Engineer: The target is a DUF2141 domain-containing protein from Thalassotalea.

Target sequence: MKIKLTIATTLLTLSANVFSHSLQLEIREVKSNQGKILAQLFKGESNYQANKPMMAQQSMAKEGTLILTFSNLENGEYAIRYFHDENSDNQLATNLIGIPTEGYGYSNNAKGNFGPAKYQDMKVSIVDSDVITHSTVIY

Starting nanobody sequence: EVQLVESGGGLVQAGGSLRLSCVASGITSISKYMAWYRQPPGNERDWVATIIGSILKYADSVKGRFTVSRDNAKNTLYLQMNSLEPEDTATYYCWDHGRMIWGQGTLVTVSS

A model of the two together, with the target as the first chain:
Amino acid sequence: MKIKLTIATTLLTLSANVFSHSLQLEIREVKSNQGKILAQLFKGESNYQANKPMMAQQSMAKEGTLILTFSNLENGEYAIRYFHDENSDNQLATNLIGIPTEGYGYSNNAKGNFGPAKYQDMKVSIVDSDVITHSTVIY
Amino acid sequence: EVQLVESGGGLVQAGGSLRLSCVASGITSISKYMAWYRQPPGNERDWVATIIGSILKYADSVKGRFTVSRDNAKNTLYLQMNSLEPEDTATYYCWDHGRMIWGQGTLVTVSS
């Protein structure tokens, strides 16, 4: 009796373990529980300047301190801009004379000079670790 | 998709004038809070002028030479630049604060 040995070669694909990191944005001094916080994450200065976010997050607004987490990030430079959309219309509300009445802010608590913050003041670097950045809302 | 498109840049001799425009596409109106920034070659983007409704603000380096204005019927933001100097050479960007977006930029080169 001849036994035929069939060798089945199982191709085992090895998945490389890629470190993915998180960036937490701690948003401080949110004035109300109304509406939601909308935040956009940009990877690098050119994407920020081109209005090309890598991803977006939102959360129901909570008075006081709110944390948004962006996950699965590679090493690199990032920037976040956000606003408190109190009436959930996806736009920054203004009063009758055009001054914003909803809160907004940027990563690293960056501030603008009569306009948006500069990328260099907003940027956060991920280098093989999770990162926490903070921002106090500007009303 | 909403985009801001600047135009009116170019080459001009010192002492000359240019008028920049910023027109929004994909929307019916620009916001009441708009700004102009400029980025000189090899430098960071610097604030130039802001309009919030009827309130106008200018950087000290351009006050008296530059005027920001808007035409609501054309949904257009303007920057009138007079008495141009070589130091005004930069790419000029508009900013729509209500939408939190930048324009694409228009290059201004002032030759001596």
């Amino acid at each position: 009796m001849k036994i035929k040995l069939t060798i089945a070669t199982t191709l085992l694909t090895l998945s490389a373990n890629v470190f993915s990191h998180s960036l937490q944005l701690e948003i401080r001094e949110v004035k109300s529980n109304q509406g939601k916080i909308l935040a956009q994450l940009f990877k690098g200065e050119s994407n920020y300047q081109a209005n090309k976010p890598m991803m977006a997050q939102q959360s129901m607004a909570k008075e006081g301190t709110l944390i948004l987490t962006f996950s699965n990030l590679e090493n690199g430079e990032y920037a976040i801009r956000y606003f408190h959309d109190e009436n959930s219309d996806n736009q920054l509300a203004t009063n009758l004379i055009g001054i914003p009445t909803e809160g907004y802010g940027y990563s690293n608590n960056a501030k603008g000079n009569f306009g948006p913050a500069k990328y260099q003041d907003m940027k956060v670097s991920i280098v093989d670790s999770d990162v926490i950045t903070h921002s106090t809302v500007i009303y | 998709e909403v985009q801001l498109v600047e135009s009116g840049g170019g080459l001009v001799q010192a002492g000359g004038s240019l008028r920049l425009s910023c027109v929004a596409s994909g929307i019916t109106s620009i916001s009441k809070y708009m700004a102009w920034y400029r980025q000189p070659p090899g430098n960071e983007r610097d604030w130039v002028a802001t309009i919030i409704g009827s309130i106008l603000k200018y950087a000290d380096s351009v006050k008296g030479r530059f005027t920001v204005s808007r035409d609501n019927a054309k949904n257009t933001l303007y920057l009138q630049m007079n008495s141009l100097e070589p130091e005004d050479t930069a790419t000029y960007y508009c900013w729509d604060h209500g939408r939190m977006i930048w324009g694409q930029g228009t290059l201004v080169t002032v030759s001596s």

Analyst: Every structure and every effect on binding here is a computed prediction, not a measurement.

Engineer: Numbering each chain sequentially, would you expect the binder changes K32G and W95Y to help it engage the target?

Analyst: No, they are predicted to hinder engagement. In the starting binder, K32 in CDR1 hydrogen-bonds to the backbone of target L96 and rests against target G98, while W95 in CDR3 meets target P116. The candidate has no reliable bound structure. Glycine removes a side chain and may loosen the loop, but neither change can be blamed alone.

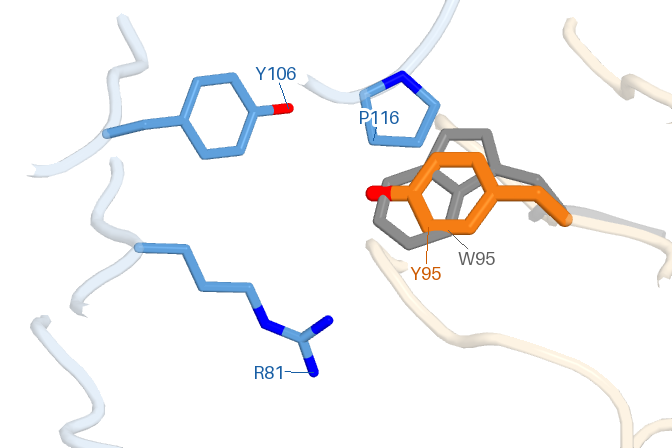
Binder change W95Y is shown with target R81, Y106 and P116, with the old side chain gray, the new one orange and target residues blue. Only one of the repeated predictions is pictured each time, with dashes for its possible hydrogen bonds; only those that persist from model to model count as bonds in the text.

Engineer: How does W95Y with G98A look for binding?

Analyst: Poor; predicted binding deteriorates. Binder Y95 still meets target P116, and binder A98 keeps the backbone hydrogen bond to target L92. Elsewhere, binder Y37 loses contact with target G115, but so small a difference does not clearly explain the result.

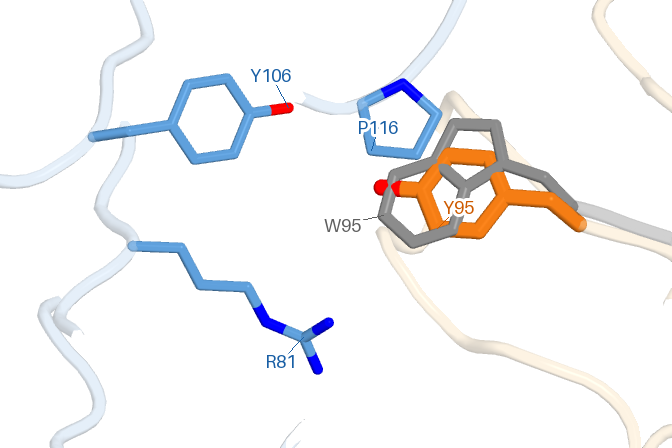
Binder change W95Y is shown with target R81, Y106 and P116.

Engineer: Is it correct to say that the candidate with Y33H and I52A outperforms the baseline?

Analyst: No, it is predicted to underperform, so the starting design stays. Binder Y33 in CDR1 lies against target P100 and F114, and binder I52 in CDR2 against target G98 and I99. Both replacements are smaller and may cover this nonpolar patch less well, though the candidate cannot be placed reliably enough to tell.

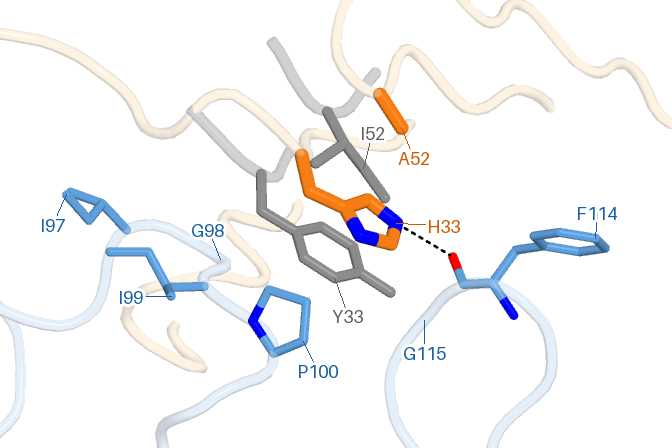
Binder changes Y33H and I52A are shown with target I97, G98, I99, P100, F114 and G115.

Engineer: Would you expect A35P, W95Y and H97F to help?

Analyst: Yes, they are predicted to help greatly, and all three enter the baseline. In CDR1, binder A35 only grazes target F114, whereas P35 settles against target G115. Binder Y95 keeps the contact with target P116. In CDR3, binder H97 meets target Y104, but F97 also reaches target L92, P100, G115 and P116. Binder M100 gives up its contact with target Y106.

A phenyl ring plausibly suits these largely nonpolar surroundings better than polar histidine, and proline may steady the neighbouring backbone. Since the changes come together, none earns sole credit.

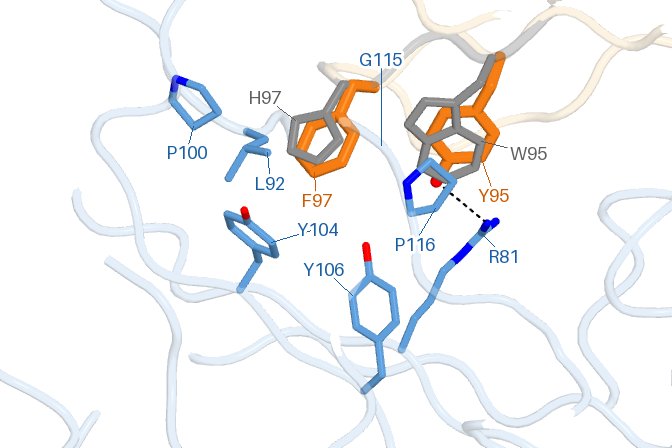
Binder changes H97F and W95Y are shown with target R81, L92, P100, Y104, Y106, G115 and P116.

Engineer: How do G53Q and Y95L look for binding?

Analyst: Very poor; predicted binding falls far below the new baseline. Binder G53 in CDR2 shares a backbone hydrogen bond with target I97, and binder Y95 sits against target P116. The new contacts are too uncertain to describe. Glutamine might disfavor a backbone shape that glycine allows, while leucine lacks the aromatic face that often pairs well with proline.

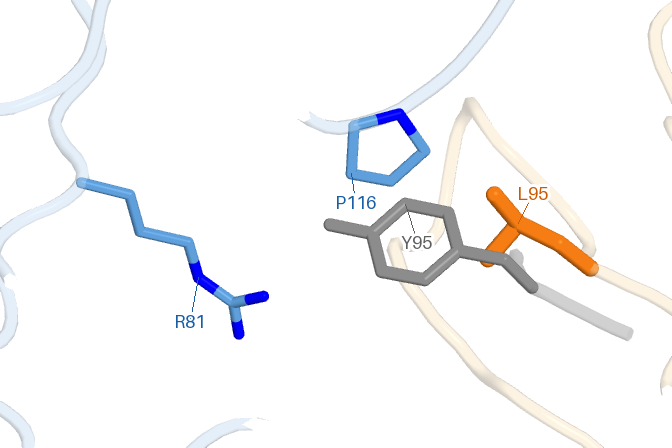
Binder change Y95L is shown with target R81 and P116.

Engineer: Does the candidate with K32Y, I52V and F97H outperform the baseline?

Analyst: No, it is predicted to underperform badly, with no dependable bound arrangement. In the baseline, binder K32 contacts target L96 and I97, and binder I52 covers target G98 and I99. Restoring histidine at binder position 97 may surrender the phenylalanine's broad nonpolar contact, although the bulky tyrosine and shorter valine could also contribute.

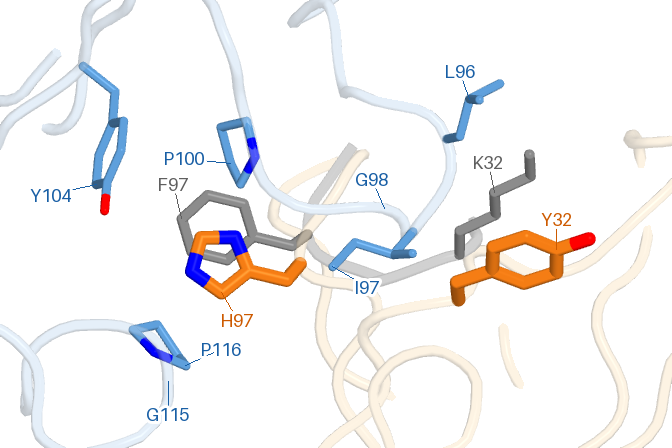
Binder changes F97H and K32Y are shown with target L96, I97, G98, P100, Y104, G115 and P116.

Engineer: Would you expect I52V, Y95I and R99H to improve engagement?

Analyst: No, predicted engagement is much weaker, and the binder's placement becomes uncertain. Binder R99 in CDR3 only brushes target Q91, so it has little direct contact to lose. Shortening binder I52 beside target G98 and I99, or removing the ring of binder Y95 from target P116, seems a likelier cause.

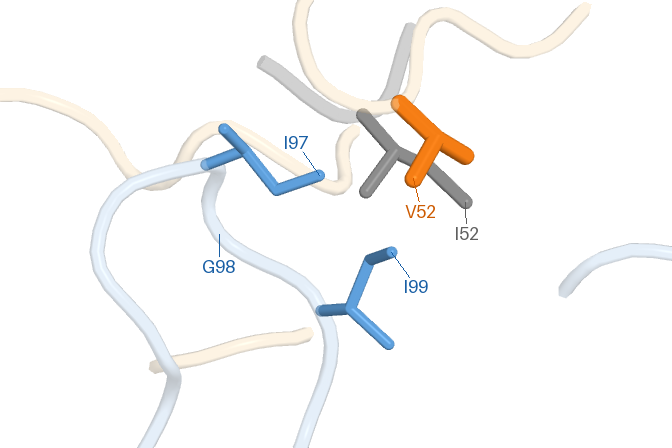
Binder change I52V is shown with target I97, G98 and I99.

Engineer: How do Y95R and R99V look?

Analyst: Very poor; modelled binding deteriorates sharply. In the baseline these positions lean on target P116 and skim target Q91, respectively, and the candidate gives no trustworthy complex for comparison. Arginine replaces an aromatic ring with a positive charge in the vicinity of target R81, which could be unfavorable, but its effect cannot be separated from the valine's.

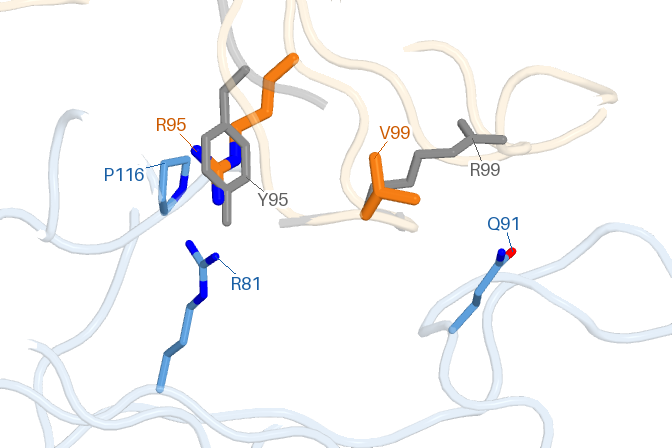
Binder changes Y95R and R99V are shown with target R81, Q91 and P116.

Engineer: Is it correct to say that G98A with R99K outperforms the baseline?

Analyst: Yes, it is predicted to bind better, and both changes carry forward. Binder G98 lightly touches target L92, and A98 adds an equally faint touch on target T94. Binder K99 has no stable target contact, where R99 brushes target Q91, and binder Y37 loses its contact with target G115.

These contacts do not explain the gain. Alanine might restrain CDR3, but G98A also appears in a weaker candidate made from the starting design, so any benefit may depend on its neighbours.

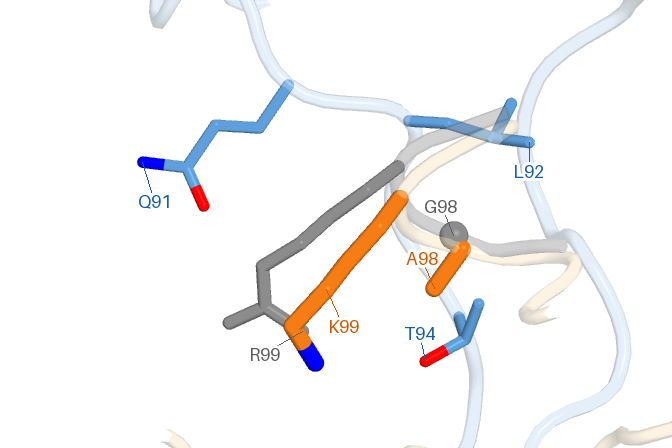
Binder changes G98A and R99K are shown with target Q91, L92 and T94.

Engineer: Would you expect P35L, I52V and I101L to help?

Analyst: No, they are predicted to hinder engagement severely. Binder P35 fits against target G115, whereas L35 only grazes that residue and target F114. Binder I52 rests on target I99, whereas V52 merely skims target I97 through I99. In CDR3, binder L101 keeps the contact with target N51.

Unchanged residues suffer too. Binder Y33 loses its contact with target F114 and its hydrogen bond to the target G115 backbone, and binder Y37 loses its bond to the target P116 backbone. All three changes stay nonpolar, which suggests that exact shape matters here.

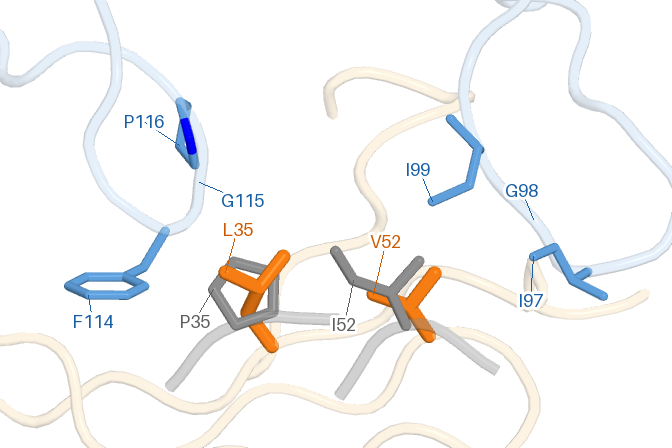
Binder changes I52V and P35L are shown with target I97, G98, I99, F114, G115 and P116.

Engineer: How do Y33Q, K57Y and F97I look for binding?

Analyst: Very poor; predicted binding drops steeply, and no convincing complex emerges. In the baseline, binder Y33 covers target G98, P100 and F114 and hydrogen-bonds to the target G115 backbone, while binder K57 in CDR2 lies along target F114. Binder Y33 and F97 both meet target P100, so removing both rings may hollow out the middle of the interface.

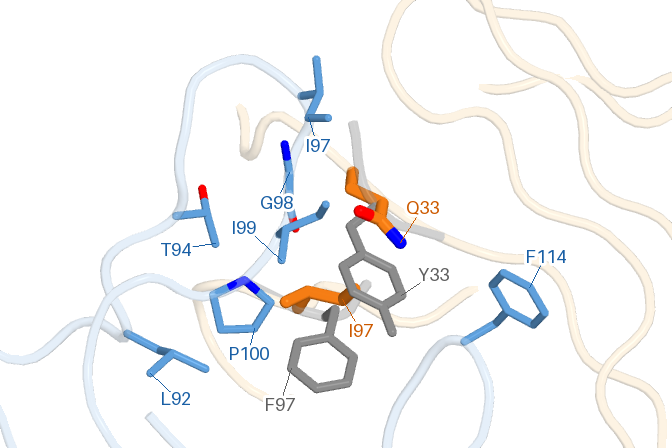
Binder changes F97I and Y33Q are shown with target L92, T94, I97, G98, I99, P100 and F114.

Engineer: Does the candidate with K32E, K57S and I101E outperform the baseline?

Analyst: No, its predicted binding is far weaker, and its contacts are unresolved. In the baseline, binder K32 hydrogen-bonds to the target L96 backbone and leans on target I97, while binder K57 and I101 meet target F114 and N51, respectively. Glutamate's side chain cannot donate a hydrogen bond as lysine's can, and serine lacks lysine's long hydrocarbon stem. Either could matter, as could the new charge at binder position 101.

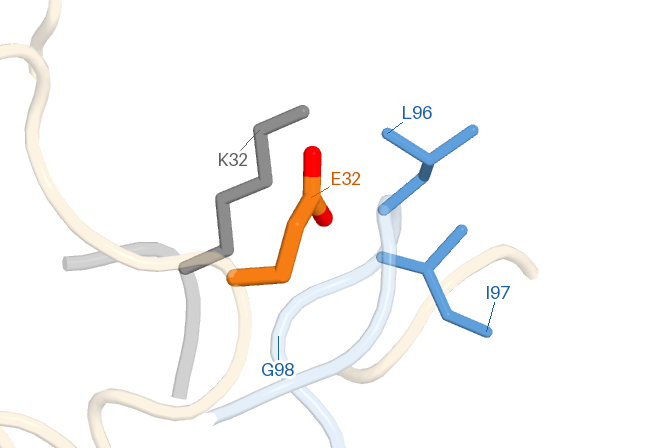
Binder change K32E is shown with target L96, I97 and G98.

Engineer: Would you expect K57I and Y95V to help the binder engage?

Analyst: No, they are expected to hinder it greatly. Yet binder I57 still meets target F114, binder V95 still meets target P116, and binder Y37 regains target G115, so the contacts do not account for the drop. Valine may touch the proline without covering it as a ring would.

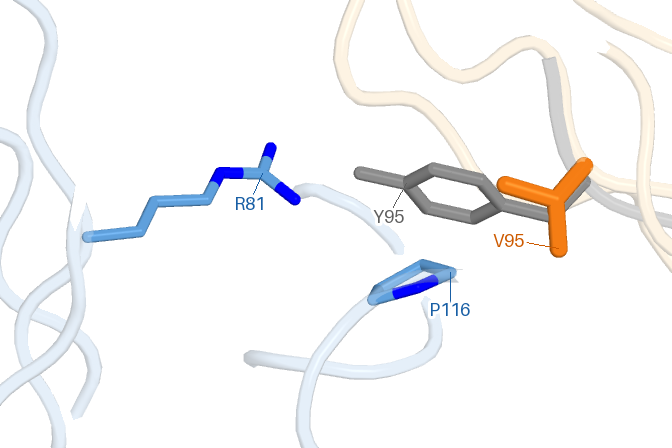
Binder change Y95V is shown with target R81 and P116.

Engineer: How do T50E and Y95S look?

Analyst: Very poor; computed binding is much weaker, with no reliable placement on the target. Binder T50 in CDR2 nestles against target F114 and hydrogen-bonds to its backbone. A longer, charged glutamate may fit badly there, and serine would offer target P116 far less surface than binder Y95 does.

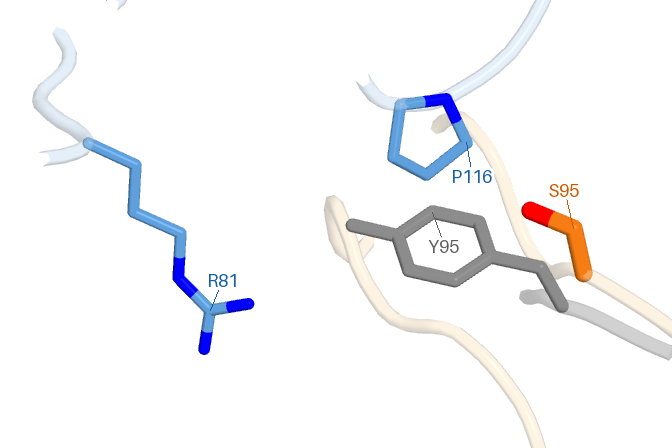
Binder change Y95S is shown with target R81 and P116.

Engineer: Is it correct to say that K32Y, Y33D and F97H together outperform the baseline?

Analyst: No, they are predicted to underperform by a wide margin, and the bound geometry is unclear. They put at risk the hydrogen bonds from binder K32 and Y33 to the backbone of target L96 and G115, along with the broad contact of binder F97. Aspartate and histidine probably make poor partners for the nonpolar surface around target P100.

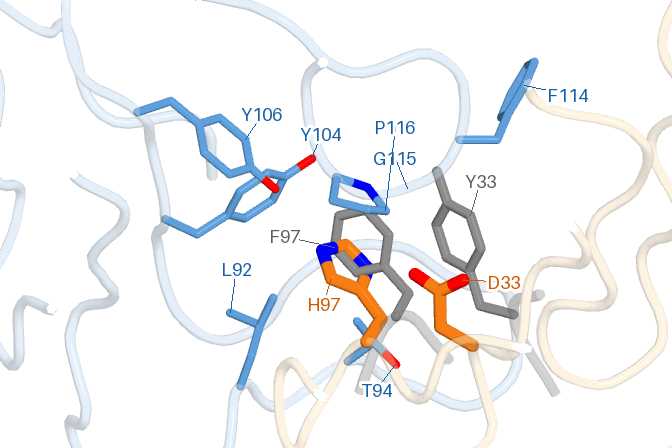
Binder changes F97H and Y33D are shown with target L92, T94, Y104, Y106, F114, G115 and P116.

Engineer: Would you expect Y33D, Y95F and F97M to help?

Analyst: No, predicted engagement is far worse. Binder D33 only brushes target G98 and P100, losing tyrosine's hold on target F114 and G115. Binder M97 keeps target Y104 and G115 but loses target L92, P100 and P116. Binder F95 still meets target P116, and binder M100 regains target Y106. The thinner coverage at binder positions 33 and 97 is the likeliest cause, so this says little about Y95F itself.

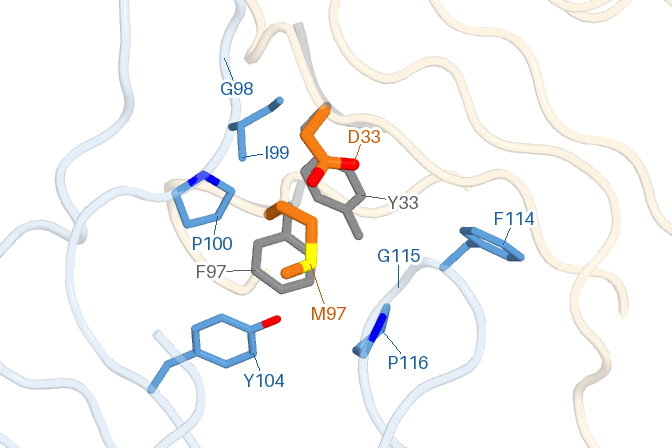
Binder changes F97M and Y33D are shown with target G98, I99, P100, Y104, F114, G115 and P116.

Engineer: Which design comes out best overall?

Analyst: The one carrying A35P, W95Y, H97F, G98A and R99K. It is predicted to bind far better than the start, with a confidently modelled interface.

Final sequence: EVQLVESGGGLVQAGGSLRLSCVASGITSISKYMPWYRQPPGNERDWVATIIGSILKYADSVKGRFTVSRDNAKNTLYLQMNSLEPEDTATYYCYDFAKMIWGQGTLVTVSS

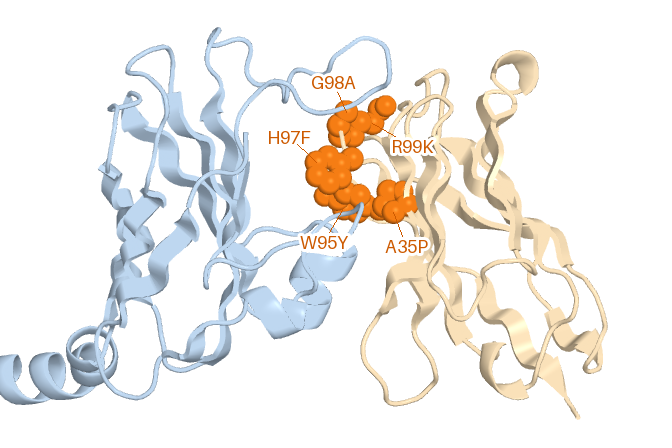
The whole final complex is shown with the target pale blue, the binder pale orange and the side chains that differ from the start as orange spheres.

Engineer: What does this target want from a binder?

Analyst: The predictions favor close-fitting aromatic and nonpolar cover over two target loop segments, L92 to P100 and F114 to P116. Binder F97 and Y33 bridge them, binder Y95 offers a ring to target P116, and compact binder P35 meets target G115. Binder W47, T50 and K57 gather around target F114, and binder I52 covers target I99. Binder K32, Y33, Y37, T50 and G53 supply hydrogen bonds to the target backbone. Binder A98 and K99 are favored as a pair, despite little direct contact.

The framework also takes part: binder E44 and D46 form salt bridges with target K118, and binder R45 and W102 meet target Q49, though no candidate tests these positions.

Every candidate combines changes, so rules for single positions remain inferences. With that limit, the predictions favor keeping tyrosine at binder position 33 and phenylalanine at 97, and avoiding nonaromatic residues at 95, shorter side chains at 52, and new acidic groups against the target's nonpolar loops.